Side-chain substitutions in an antibody Fv directed at a YjbQ family protein

The target, a YjbQ family protein from Bacillales: MESFRVHSKGFGTGIDITDKIKNSLTNNEKDGIMKIYSPGSTNALVIMRYEKGVVEDFKRTLENIAPKNYLYDHQLTTDDNNGFAHIYSMILGNYVLLPYRKKEALISDTHRVVLFDFDLKNSERTIFVDL

The starting Fv, with its heavy-chain and light-chain variable domains: VH: EVQLVQSGAEVKKPGESLKISCKGSGYTDNNYFIGWVRQMPGKGLEWMGIILVEDSLSRYSPSFQGQVTISADKSISTAYLQWSSLKASDTAMYYCARWDRETNKLGYDIWGQGTMVTVSS VL: DIQMTQSPSTLSASVGDRVTITCRASQSVDSYVAWYQQRPGKAPKLLIYKASNLESGVPSRFSGSGSGTEFTLTISSLQPDDFATYYCQHTDVSRIPFTFGQGTKVEIK

Co-folded model of the target and the binder:
């Protein structure tokens, strides 16, 4: 199991991690399904067509599901004002599965593995890749 | 018709305790916040804090933290504002107001009529 | 804490005048500002929420605009019932407390 870190600006930023994930395949001689995992409760991993229109539709849809400016119970039971971020993370999930064969990830040229960080702060996020 | 009805005016001496109430009626369920707002004589509005009536979860303005207690009794749809020891500087009009979670207007759409509290020797 | 600063503190106007009141937030609150009217001896009343949405039952002569740090309440043609004090309030839940502006008194000229 390998890992790498990414610096996240938070606030719903997406970070394309596809090339870093593919580096795990350089010395692997088997076919399989890689497991990509980002621990934490306010981020998500998705495989998506990563273009501006899809990203904007995605952000708008998340806002409709769980508005950012809503007084969630989480803010009352803790000092954290990021209730929407926890909801987004739970709905989307914090892992993806990506098949690989002959040292290549089986992902379309127009699709990327993207980490979204919904928290209201900068942070360092650790990504685990298990083959 | 959704309404907030507050308890009547109070005349108190310094050092006395006081608990004033804000009762919701009409089509309101308990899944809403009640905010408390102070207006000192001739002054503007001051946000004191907010409570979720259903769960009695509250948050205070730093200026009022430790100075008052905000509480609720969901069985009668009532929020309370309480002092353990009143000061002359607590003389003010106190309003309660509803913050509705379902519509999420992000504002106080219904206000009580106010409770005048006078603290003097 | 976010400070909300209104201007002017007092204005004098006649029936039929166009009135504009401004509210400035010390930090961005996106579009999360509410406006209230308080007539003498009465409780406040919600006029505008989320900067520009008119509350039900509020006359269409009232309008709100702005985002970020600068917000305005406009009364297009002042009526006798509009002589009151007006308050802005930020409602950005990430920035509790939900502070009010100091108020703007609209007086008859």
């Amino acid at each position: 199991m390998e890992s790498f870190r990414v610096h996240s600006k938070g606030f719903g930023t997406g970070i394309d991690i596809t090339d870093k994930i593919k580096n795990s395949l350089t010395n692997n001689e088997k076919d399989g399904i890689m497991k990509i995992y980002s621990p934490g409760s306010t981020n998500a991993l998705v495989i998506m067509r990563y273009e501006k229109g899809v990203v904007e539709d995605f952000k708008r849809t998340l806002e409709n599901i769980a508005p950012k400016n809503y007084l969630y119970d989480h803010q009352l039971t803790t000092d954290d004002n990021n209730g929407f971020a926890h909801i987004y993370s739970m709905i989307l999930g914090n892992y993806v599965l990506l098949p690989y064969r002959k040292k290549e990830a089986l992902i379309s040229d127009t699709h990327r593995v993207v980490l979204f960080d919904f928290d209201l702060k900068n942070s360092e996020r650790t990504i685990f890749v298990d083959l | 018709e959704v309404q907030l009805v507050q308890s009547g005016a109070e005349v108190k001496k310094p050092g006395e305790s006081l608990k004033i109430s804000c009762k919701g009626s009409g089509y309101t369920d308990n899944n809403y916040f009640i905010g408390w707002v102070r207006q000192m004589p001739g002054k503007g509005l001051e946000w004191m804090g907010i409570i979720l009536v259903e769960d009695s979860l509250s948050r205070y303005s730093p200026s009022f933290q430790g100075q008052v207690t905000i509480s609720a009794d969901k069985s009668i749809s009532t929020a309370y504002l309480q002092w353990s020891s009143l000061k002359a500087s607590d003389t003010a009009m106190y309003y309660c107001a509803r913050w509705d979670r379902e519509t999420n207007k992000l504002g106080y759409d219904i206000w009580g009529q106010g409770t005048m509290v006078t603290v003097s020797s | 804490d976010i400070q909300m600063t209104q201007s002017p503190s007092t204005l004098s106007a006649s029936v039929g005048d166009r009135v504009t009141i401004t509210c400035r937030a010390s930090q961005s609150v996106d579009s999360y500002v509410a406006w209230y009217q308080q007539r003498p001896g009465k409780a406040p009343k919600l006029l505008i929420y989320k900067a520009s949405n008119l509350e039900s039952g509020v006359p269409s002569r009232f309008s709100g605009s702005g985002s970020g740090t600068e917000f305005t309440l406009t009364i297009s043609s002042l009526q006798p019932d509009d002589f009151a004090t007006y308050y802005c309030q930020h409602t950005d839940v990430s920035r509790i407390p939900f502070t009010f502006g100091q108020g703007t008194k609209v007086e008859i000229k």

The site comprised the target's residues Lys68 to Asn81, together with Leu120. Asp73, Gln75, Leu76 and Thr77 were helical, and the other contact residues lay in loops. Residues are numbered sequentially along each chain, not by an antibody convention. All structures were computed, and each effect came from comparing predicted interfaces, not from measurement. The starting Fv served as the first lead.

1. Heavy-chain Leu52 to Ile (CDR-H2) was paired with light-chain Ser94 to Arg (CDR-L3). By the model's reckoning, this mutant bound about as well as the current lead. Ile52, like the leucine, only grazed the target's Asp73 and Leu76. Arg94 still lay against the target's Asn81 but lost the backbone hydrogen bond to it, while light-chain Phe98 replaced heavy-chain Ile50 against the target's Leu71. Neither substitution was kept.

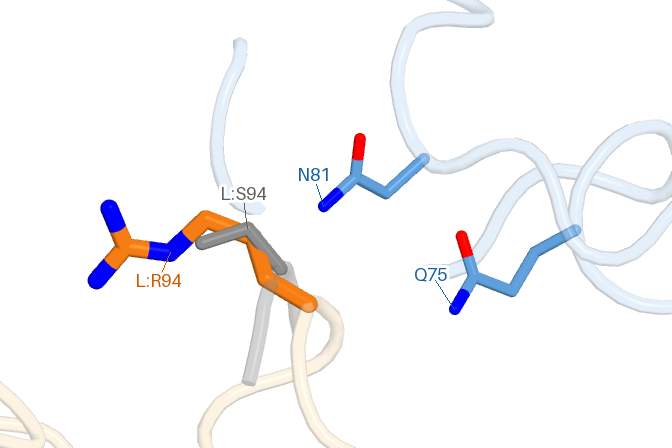
Light-chain Ser94 to Arg near the target's Gln75 and Asn81, with the old side chain gray, the new one orange and target residues blue. The close-ups each come from a single predicted structure, whose polar contacts are dashed; the text counts only contacts that most of the models share.

2. With heavy-chain Asp55 to Ser (CDR-H2) in place, predicted binding rose. The aspartate had sat close to the target's Asp73, one negative charge beside another. Serine made no lasting contact, so the benefit probably came from relieving repulsion, although light-chain Phe98 also gained contact with the target's Leu71. This mutant became the current lead.

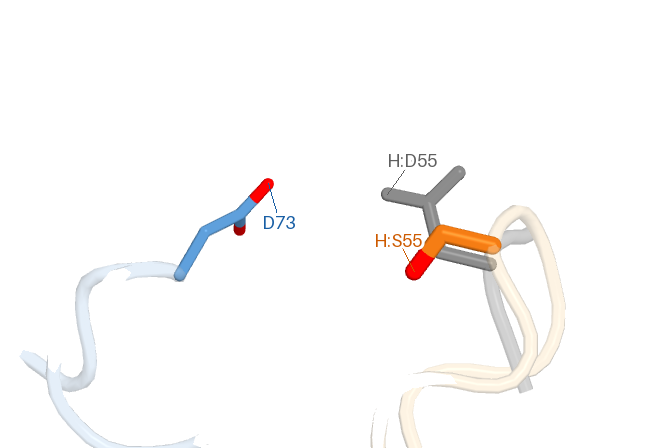
Heavy-chain Asp55 to Ser, with the target's Asp73.

3. With heavy-chain Ser58 to Phe (CDR-H2) and light-chain Val93 to His (CDR-L3) applied, modelled binding was sharply reduced. Position 58 stayed marginal to the target's Leu76. His93 retained valine's packing against the target's Asn69, Tyr70 and Leu71 and added hydrogen bonds to Asn69 and Gln75, but light-chain Ser94 lost its bond to the target's Asn81. The ring may have disturbed the loop, though the pairing left the cause uncertain. Both were dropped.

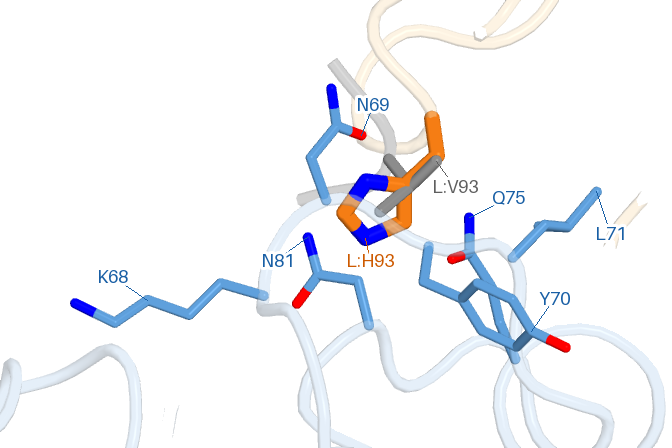
Light-chain Val93 to His, with the target's Asn69, Tyr70, Leu71 and nearby residues.

4. Introducing light-chain Thr91 to Phe (CDR-L3) left predicted affinity about the same. Threonine had scarcely reached the target's Asn69. Phe91 hydrogen-bonded to it through the backbone, which requires no aromatic ring, and heavy-chain Leu106 lost its packing on the same residue. Gain and loss may have cancelled, and the lead stood.

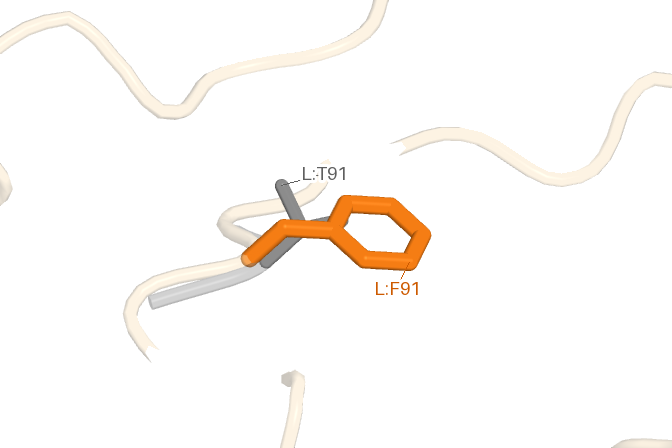
Light-chain Thr91 to Phe, with no target residue near enough to be drawn.

5. When heavy-chain Leu52 to Ile and heavy-chain Arg101 to Tyr (CDR-H3) were applied, computed binding went down steeply. No reliable pose emerged, so the new contacts could not be read. Arg101 had packed against the target's Tyr70, hydrogen-bonded to the backbone of Leu71 and formed a salt bridge with Asp73, which neutral tyrosine cannot do. Since Ile52 had been tolerated in mutant 1, loss of the arginine was the likelier cause, though it was not tested alone. The pair was discarded.

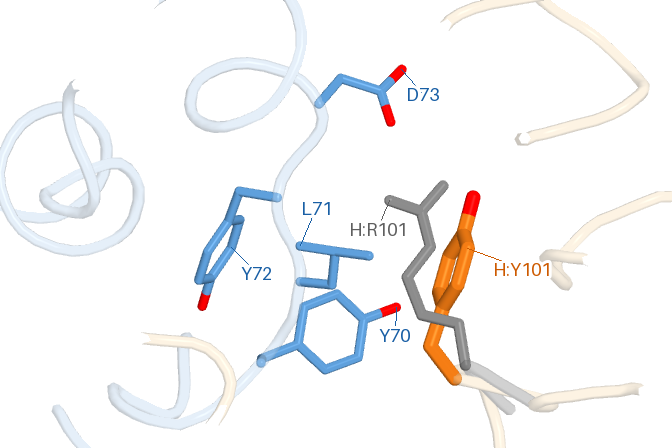
Heavy-chain Arg101 to Tyr, with the target's Tyr70, Leu71, Tyr72 and Asp73.

6. The light-chain Tyr32 to Arg mutant (CDR-L1) was, in the model's estimate, a weaker binder than the current lead. Both side chains rested against the target's Asn69. Arginine added a hydrogen bond to it, while light-chain Val93 lost its backbone bond to that residue. A charged group is costly to strip of water, and this neutral partner may have offered too little in return. Tyr32 was retained.

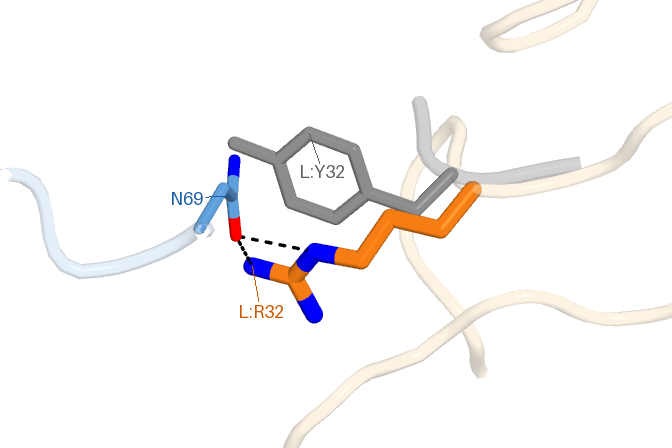
Light-chain Tyr32 to Arg, with the target's Asn69.

7. With heavy-chain Phe33 to Leu (CDR-H1) and light-chain Val93 to Met in place, predicted binding stayed level. Leu33 preserved the packing against the target's Leu71 and Leu76. Met93 preserved valine's contacts and added a backbone hydrogen bond to the target's Gln75. Heavy-chain Arg101 gained packing on Leu71 as light-chain Phe98 lost it. The result could have reflected either neutral substitutions or opposing ones, and the lead was unchanged.

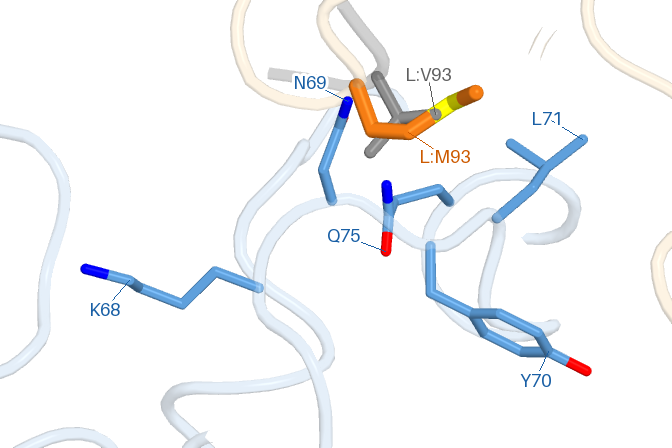
Light-chain Val93 to Met, with the target's Asn69, Tyr70, Leu71 and nearby residues.

8. With heavy-chain Ser58 to Leu applied, binding was expected to be maintained. Leucine, like serine, merely brushed the target's Leu76, so its extra nonpolar surface apparently found little to cover. Neighboring heavy-chain Arg59 gained a hydrogen bond to the backbone of Leu76 without evident benefit. The substitution was not adopted.

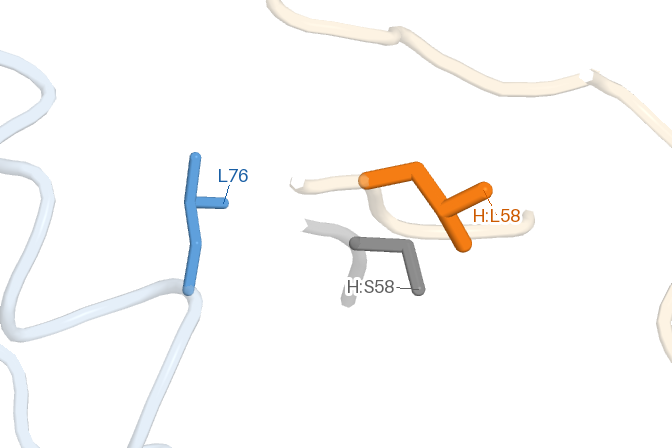
Heavy-chain Ser58 to Leu, with the target's Leu76.

9. Introducing heavy-chain Phe33 to Tyr lowered predicted affinity. The ring still met the target's Leu71 and Leu76, and the new hydroxyl hydrogen-bonded to the backbone of Leu71, but light-chain Phe98 lost contact with that leucine. Added bulk and polarity in a nonpolar patch plausibly cost more than the bond returned. The mutant was set aside.

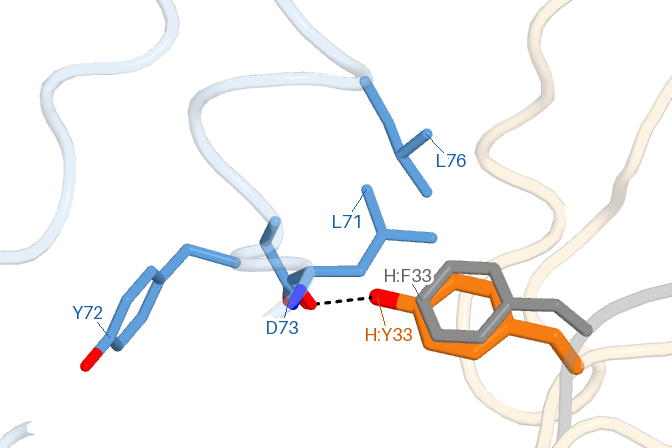
Heavy-chain Phe33 to Tyr, with the target's Leu71, Tyr72, Asp73 and Leu76.

10. When light-chain Ser94 to Gln was applied, modelled binding stayed flat. Glutamine kept the backbone hydrogen bond to the target's Asn81 and reached far enough to pack against Asn81 and Leu120. Light-chain Asp92 also gained a hydrogen bond to the target's Asn69. These additions seemed to be worth little, and Ser94 remained.

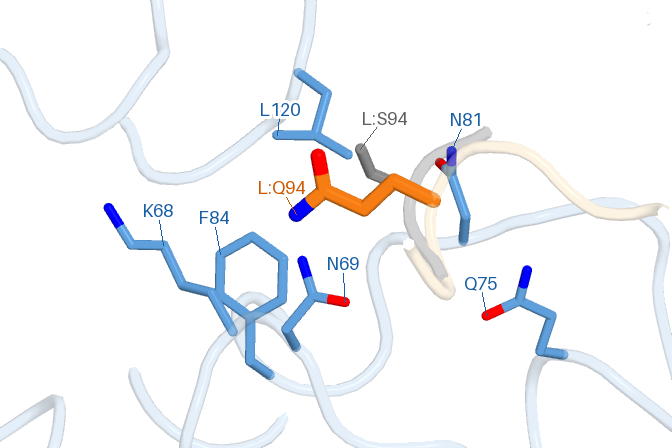
Light-chain Ser94 to Gln, with the target's Asn81, Leu120 and surrounding residues.

11. By the model's reckoning, the light-chain Ser94 to Thr mutant bound more weakly than the current lead. The Fv took a different pose, in which Thr94 lacked the bond to the target's Asn81 and only skimmed Asp73. As the longer glutamine had been tolerated, branching next to the backbone was a more plausible cause than size, though the shifted pose made this tentative. Threonine was not kept.

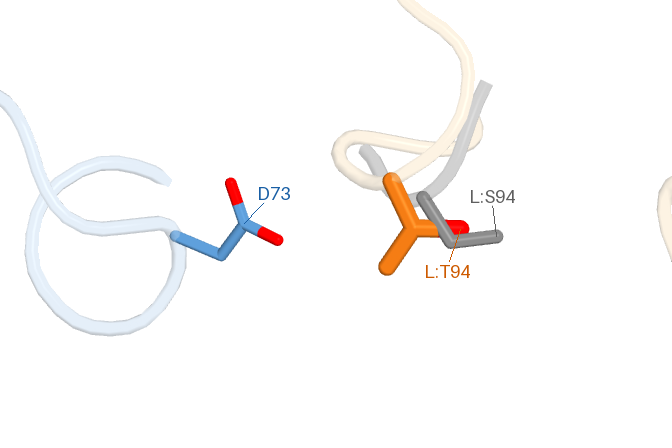
Light-chain Ser94 to Thr near the target's Asp73, with the old binder laid onto the new pose.

12. With heavy-chain Phe33 to Leu in place on its own, predicted binding rose. Leucine covered the target's Leu71 and Leu76 as phenylalanine had, and heavy-chain Arg101 gained packing against Leu71. The smaller aliphatic side chain probably fitted this patch better and left room for the arginine. The result also implied that Met93 had offset the benefit in mutant 7. This mutant, carrying Ser55 and Leu33, became the current lead.

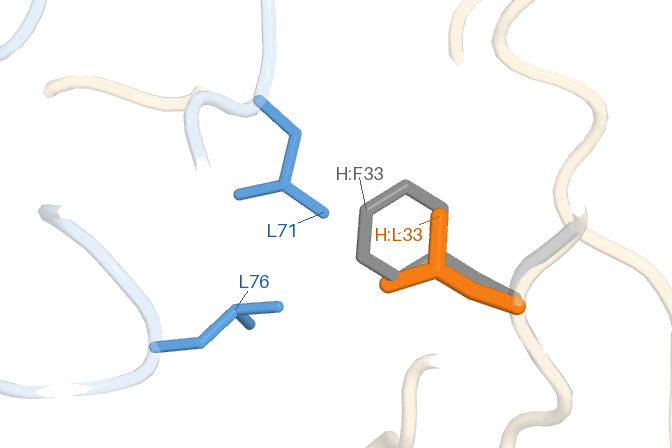
Heavy-chain Phe33 to Leu, with the target's Leu71 and Leu76.

13. With heavy-chain Arg59 to His (CDR-H2) applied, computed binding was reduced. Arginine had hydrogen-bonded to the target's Asn81 and to the backbone of Gln75, Thr78 and Asp79, packed against Leu76 and Asp79, and formed a salt bridge with Asp79. Histidine, shorter and largely uncharged, kept only the Gln75 bond and the Leu76 packing. A new backbone bond from light-chain Val93 to the target's Gln75 evidently did not compensate, and Arg59 stayed.

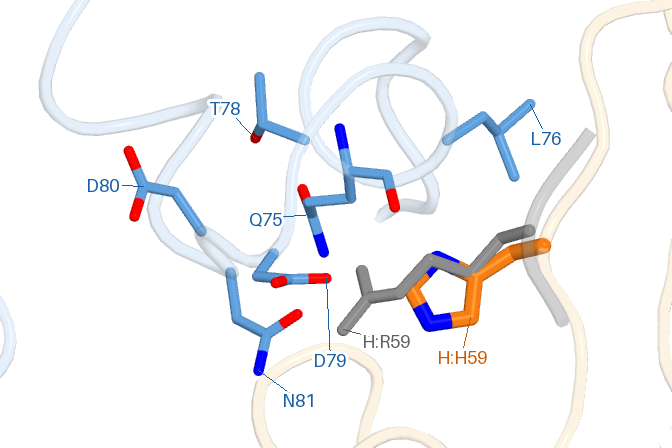
Heavy-chain Arg59 to His, with the target's Gln75, Leu76 and Thr78 to Asn81.

14. Introducing heavy-chain Ile50 to Leu (CDR-H2) together with light-chain Tyr32 to Leu raised predicted affinity. Ile50 had been only at the fringe of the target's Leu71 and Leu76, whereas Leu50, branching farther from the backbone, packed against Leu71. Leu32 kept tyrosine's contact with the target's Asn69 using a smaller, uncharged side chain. Better enclosure of Leu71 was a reasonable explanation, but neither substitution could be credited separately. Both entered the current lead.

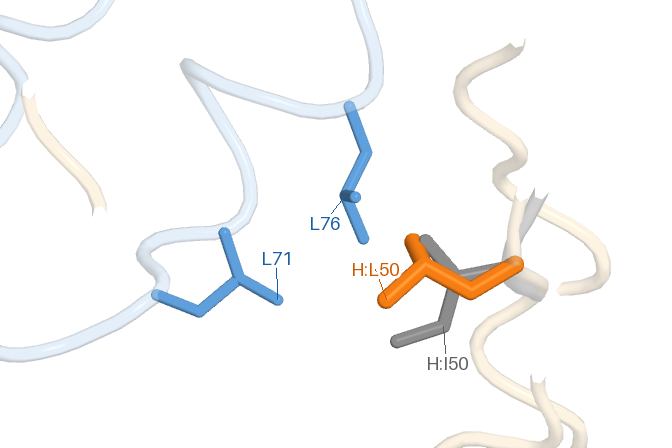
Heavy-chain Ile50 to Leu, with the target's Leu71 and Leu76.

15. When light-chain Val93 to Tyr was applied, predicted binding went down sharply. Tyrosine kept the packing against the target's Asn69, Tyr70 and Leu71 and added hydrogen bonds to Asn69 and the backbone of Lys68, while light-chain Ser94 gained packing on the target's Asn81. However, heavy-chain Leu50 lost the target's Leu71, and heavy-chain Arg59 lost part of its hold on the target's Asp79. The large ring probably displaced contacts across the site, consistent with the histidine and methionine mutants. Valine was retained.

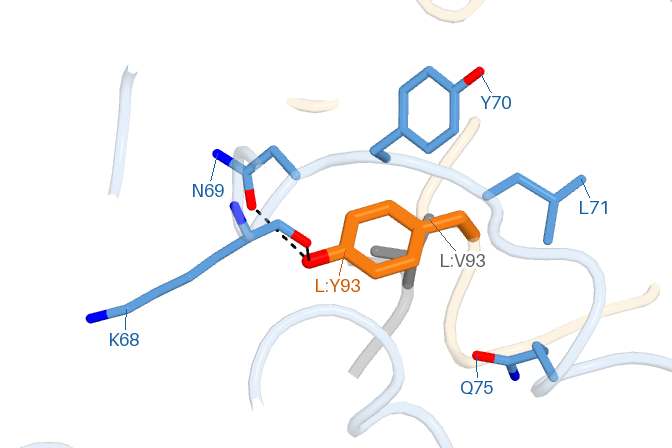
Light-chain Val93 to Tyr, with the target's Lys68 to Leu71 and Gln75.

16. The mutant combining light-chain Ser94 to Asp and light-chain Arg95 to Tyr (CDR-L3) was modelled as a weaker binder than the current lead. Asp94 packed against the target's Asn81 and bonded to it through the side chain instead of the backbone. Tyr95 lost arginine's faint contact with Asn81. Heavy-chain Leu33, Leu50 and Arg59 lost contacts with the target's Leu76, Leu71 and Asp79 backbone, respectively. Making the loop more negative may have been unfavorable at this acidic site, but the substitutions were not separated. Neither was kept.

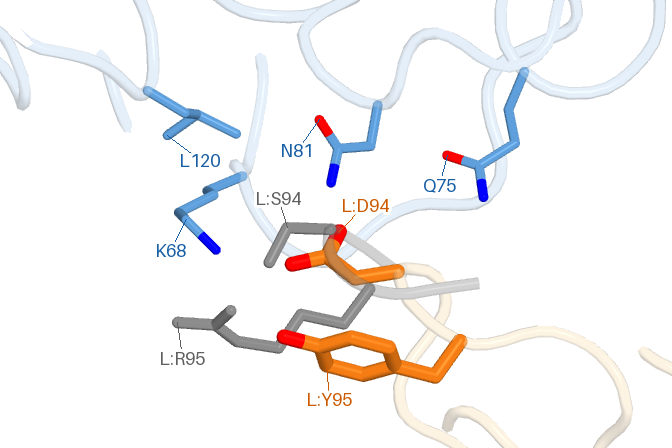
Light-chain Ser94 to Asp and Arg95 to Tyr, with the target's Lys68, Gln75, Asn81 and Leu120.

17. With heavy-chain Asn104 to Tyr (CDR-H3) in place, predicted binding fell markedly. Asparagine had hydrogen-bonded to the backbone of the target's Asn69 and packed against Tyr70. Tyrosine packed against Pro67 and Tyr70 but gave up the bond, and heavy-chain Leu33 and Leu50 both lost the target's Leu71. The small amide probably helped to seat the target loop in a way the ring could not. The lead stood.

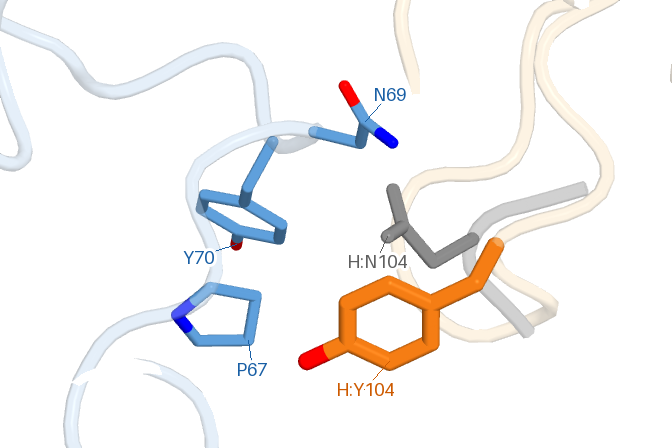
Heavy-chain Asn104 to Tyr, with the target's Pro67, Asn69 and Tyr70.

The best design overall was mutant 14, carrying heavy-chain Phe33 to Leu, Ile50 to Leu and Asp55 to Ser, and light-chain Tyr32 to Leu. It was predicted to bind far better than the starting Fv, with a confidently modelled interface.

Its sequence: VH: EVQLVQSGAEVKKPGESLKISCKGSGYTDNNYLIGWVRQMPGKGLEWMGLILVESSLSRYSPSFQGQVTISADKSISTAYLQWSSLKASDTAMYYCARWDRETNKLGYDIWGQGTMVTVSS VL: DIQMTQSPSTLSASVGDRVTITCRASQSVDSLVAWYQQRPGKAPKLLIYKASNLESGVPSRFSGSGSGTEFTLTISSLQPDDFATYYCQHTDVSRIPFTFGQGTKVEIK

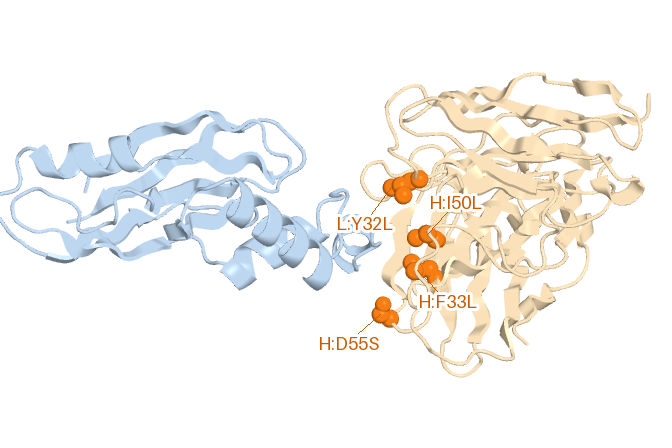
The final complex, with the target pale blue, the binder pale orange and the side chains that differ from the start as orange spheres.

The predictions favored a close nonpolar fit around the target's Leu71 and Leu76. Heavy-chain Leu33 and Leu50 and light-chain Val93 supplied it, supported by heavy-chain Leu52, Leu57 and Trp99 and light-chain Phe98. They also favored long, positive side chains facing the target's aspartates, with heavy-chain Arg101 at Asp73 and Arg59 at Asp79, and a neutral residue at heavy-chain 55. Beside the target's Asn69, they preferred a small hydrogen-bonding amide at heavy-chain 104 and an uncharged side chain at light-chain 32. Serine or glutamine at light-chain 94 preserved the backbone bond to the target's Asn81.

The predictions disfavored an acid near the target's Asp73, replacement of either arginine, tyrosine at heavy-chain 33 or 104, rings at light-chain 93 and threonine at light-chain 94. Extra bulk at heavy-chain 58 or light-chain 91 brought no benefit. Overall, they rewarded snug packing and matched charge over new hydrogen bonds gained at the expense of existing contacts.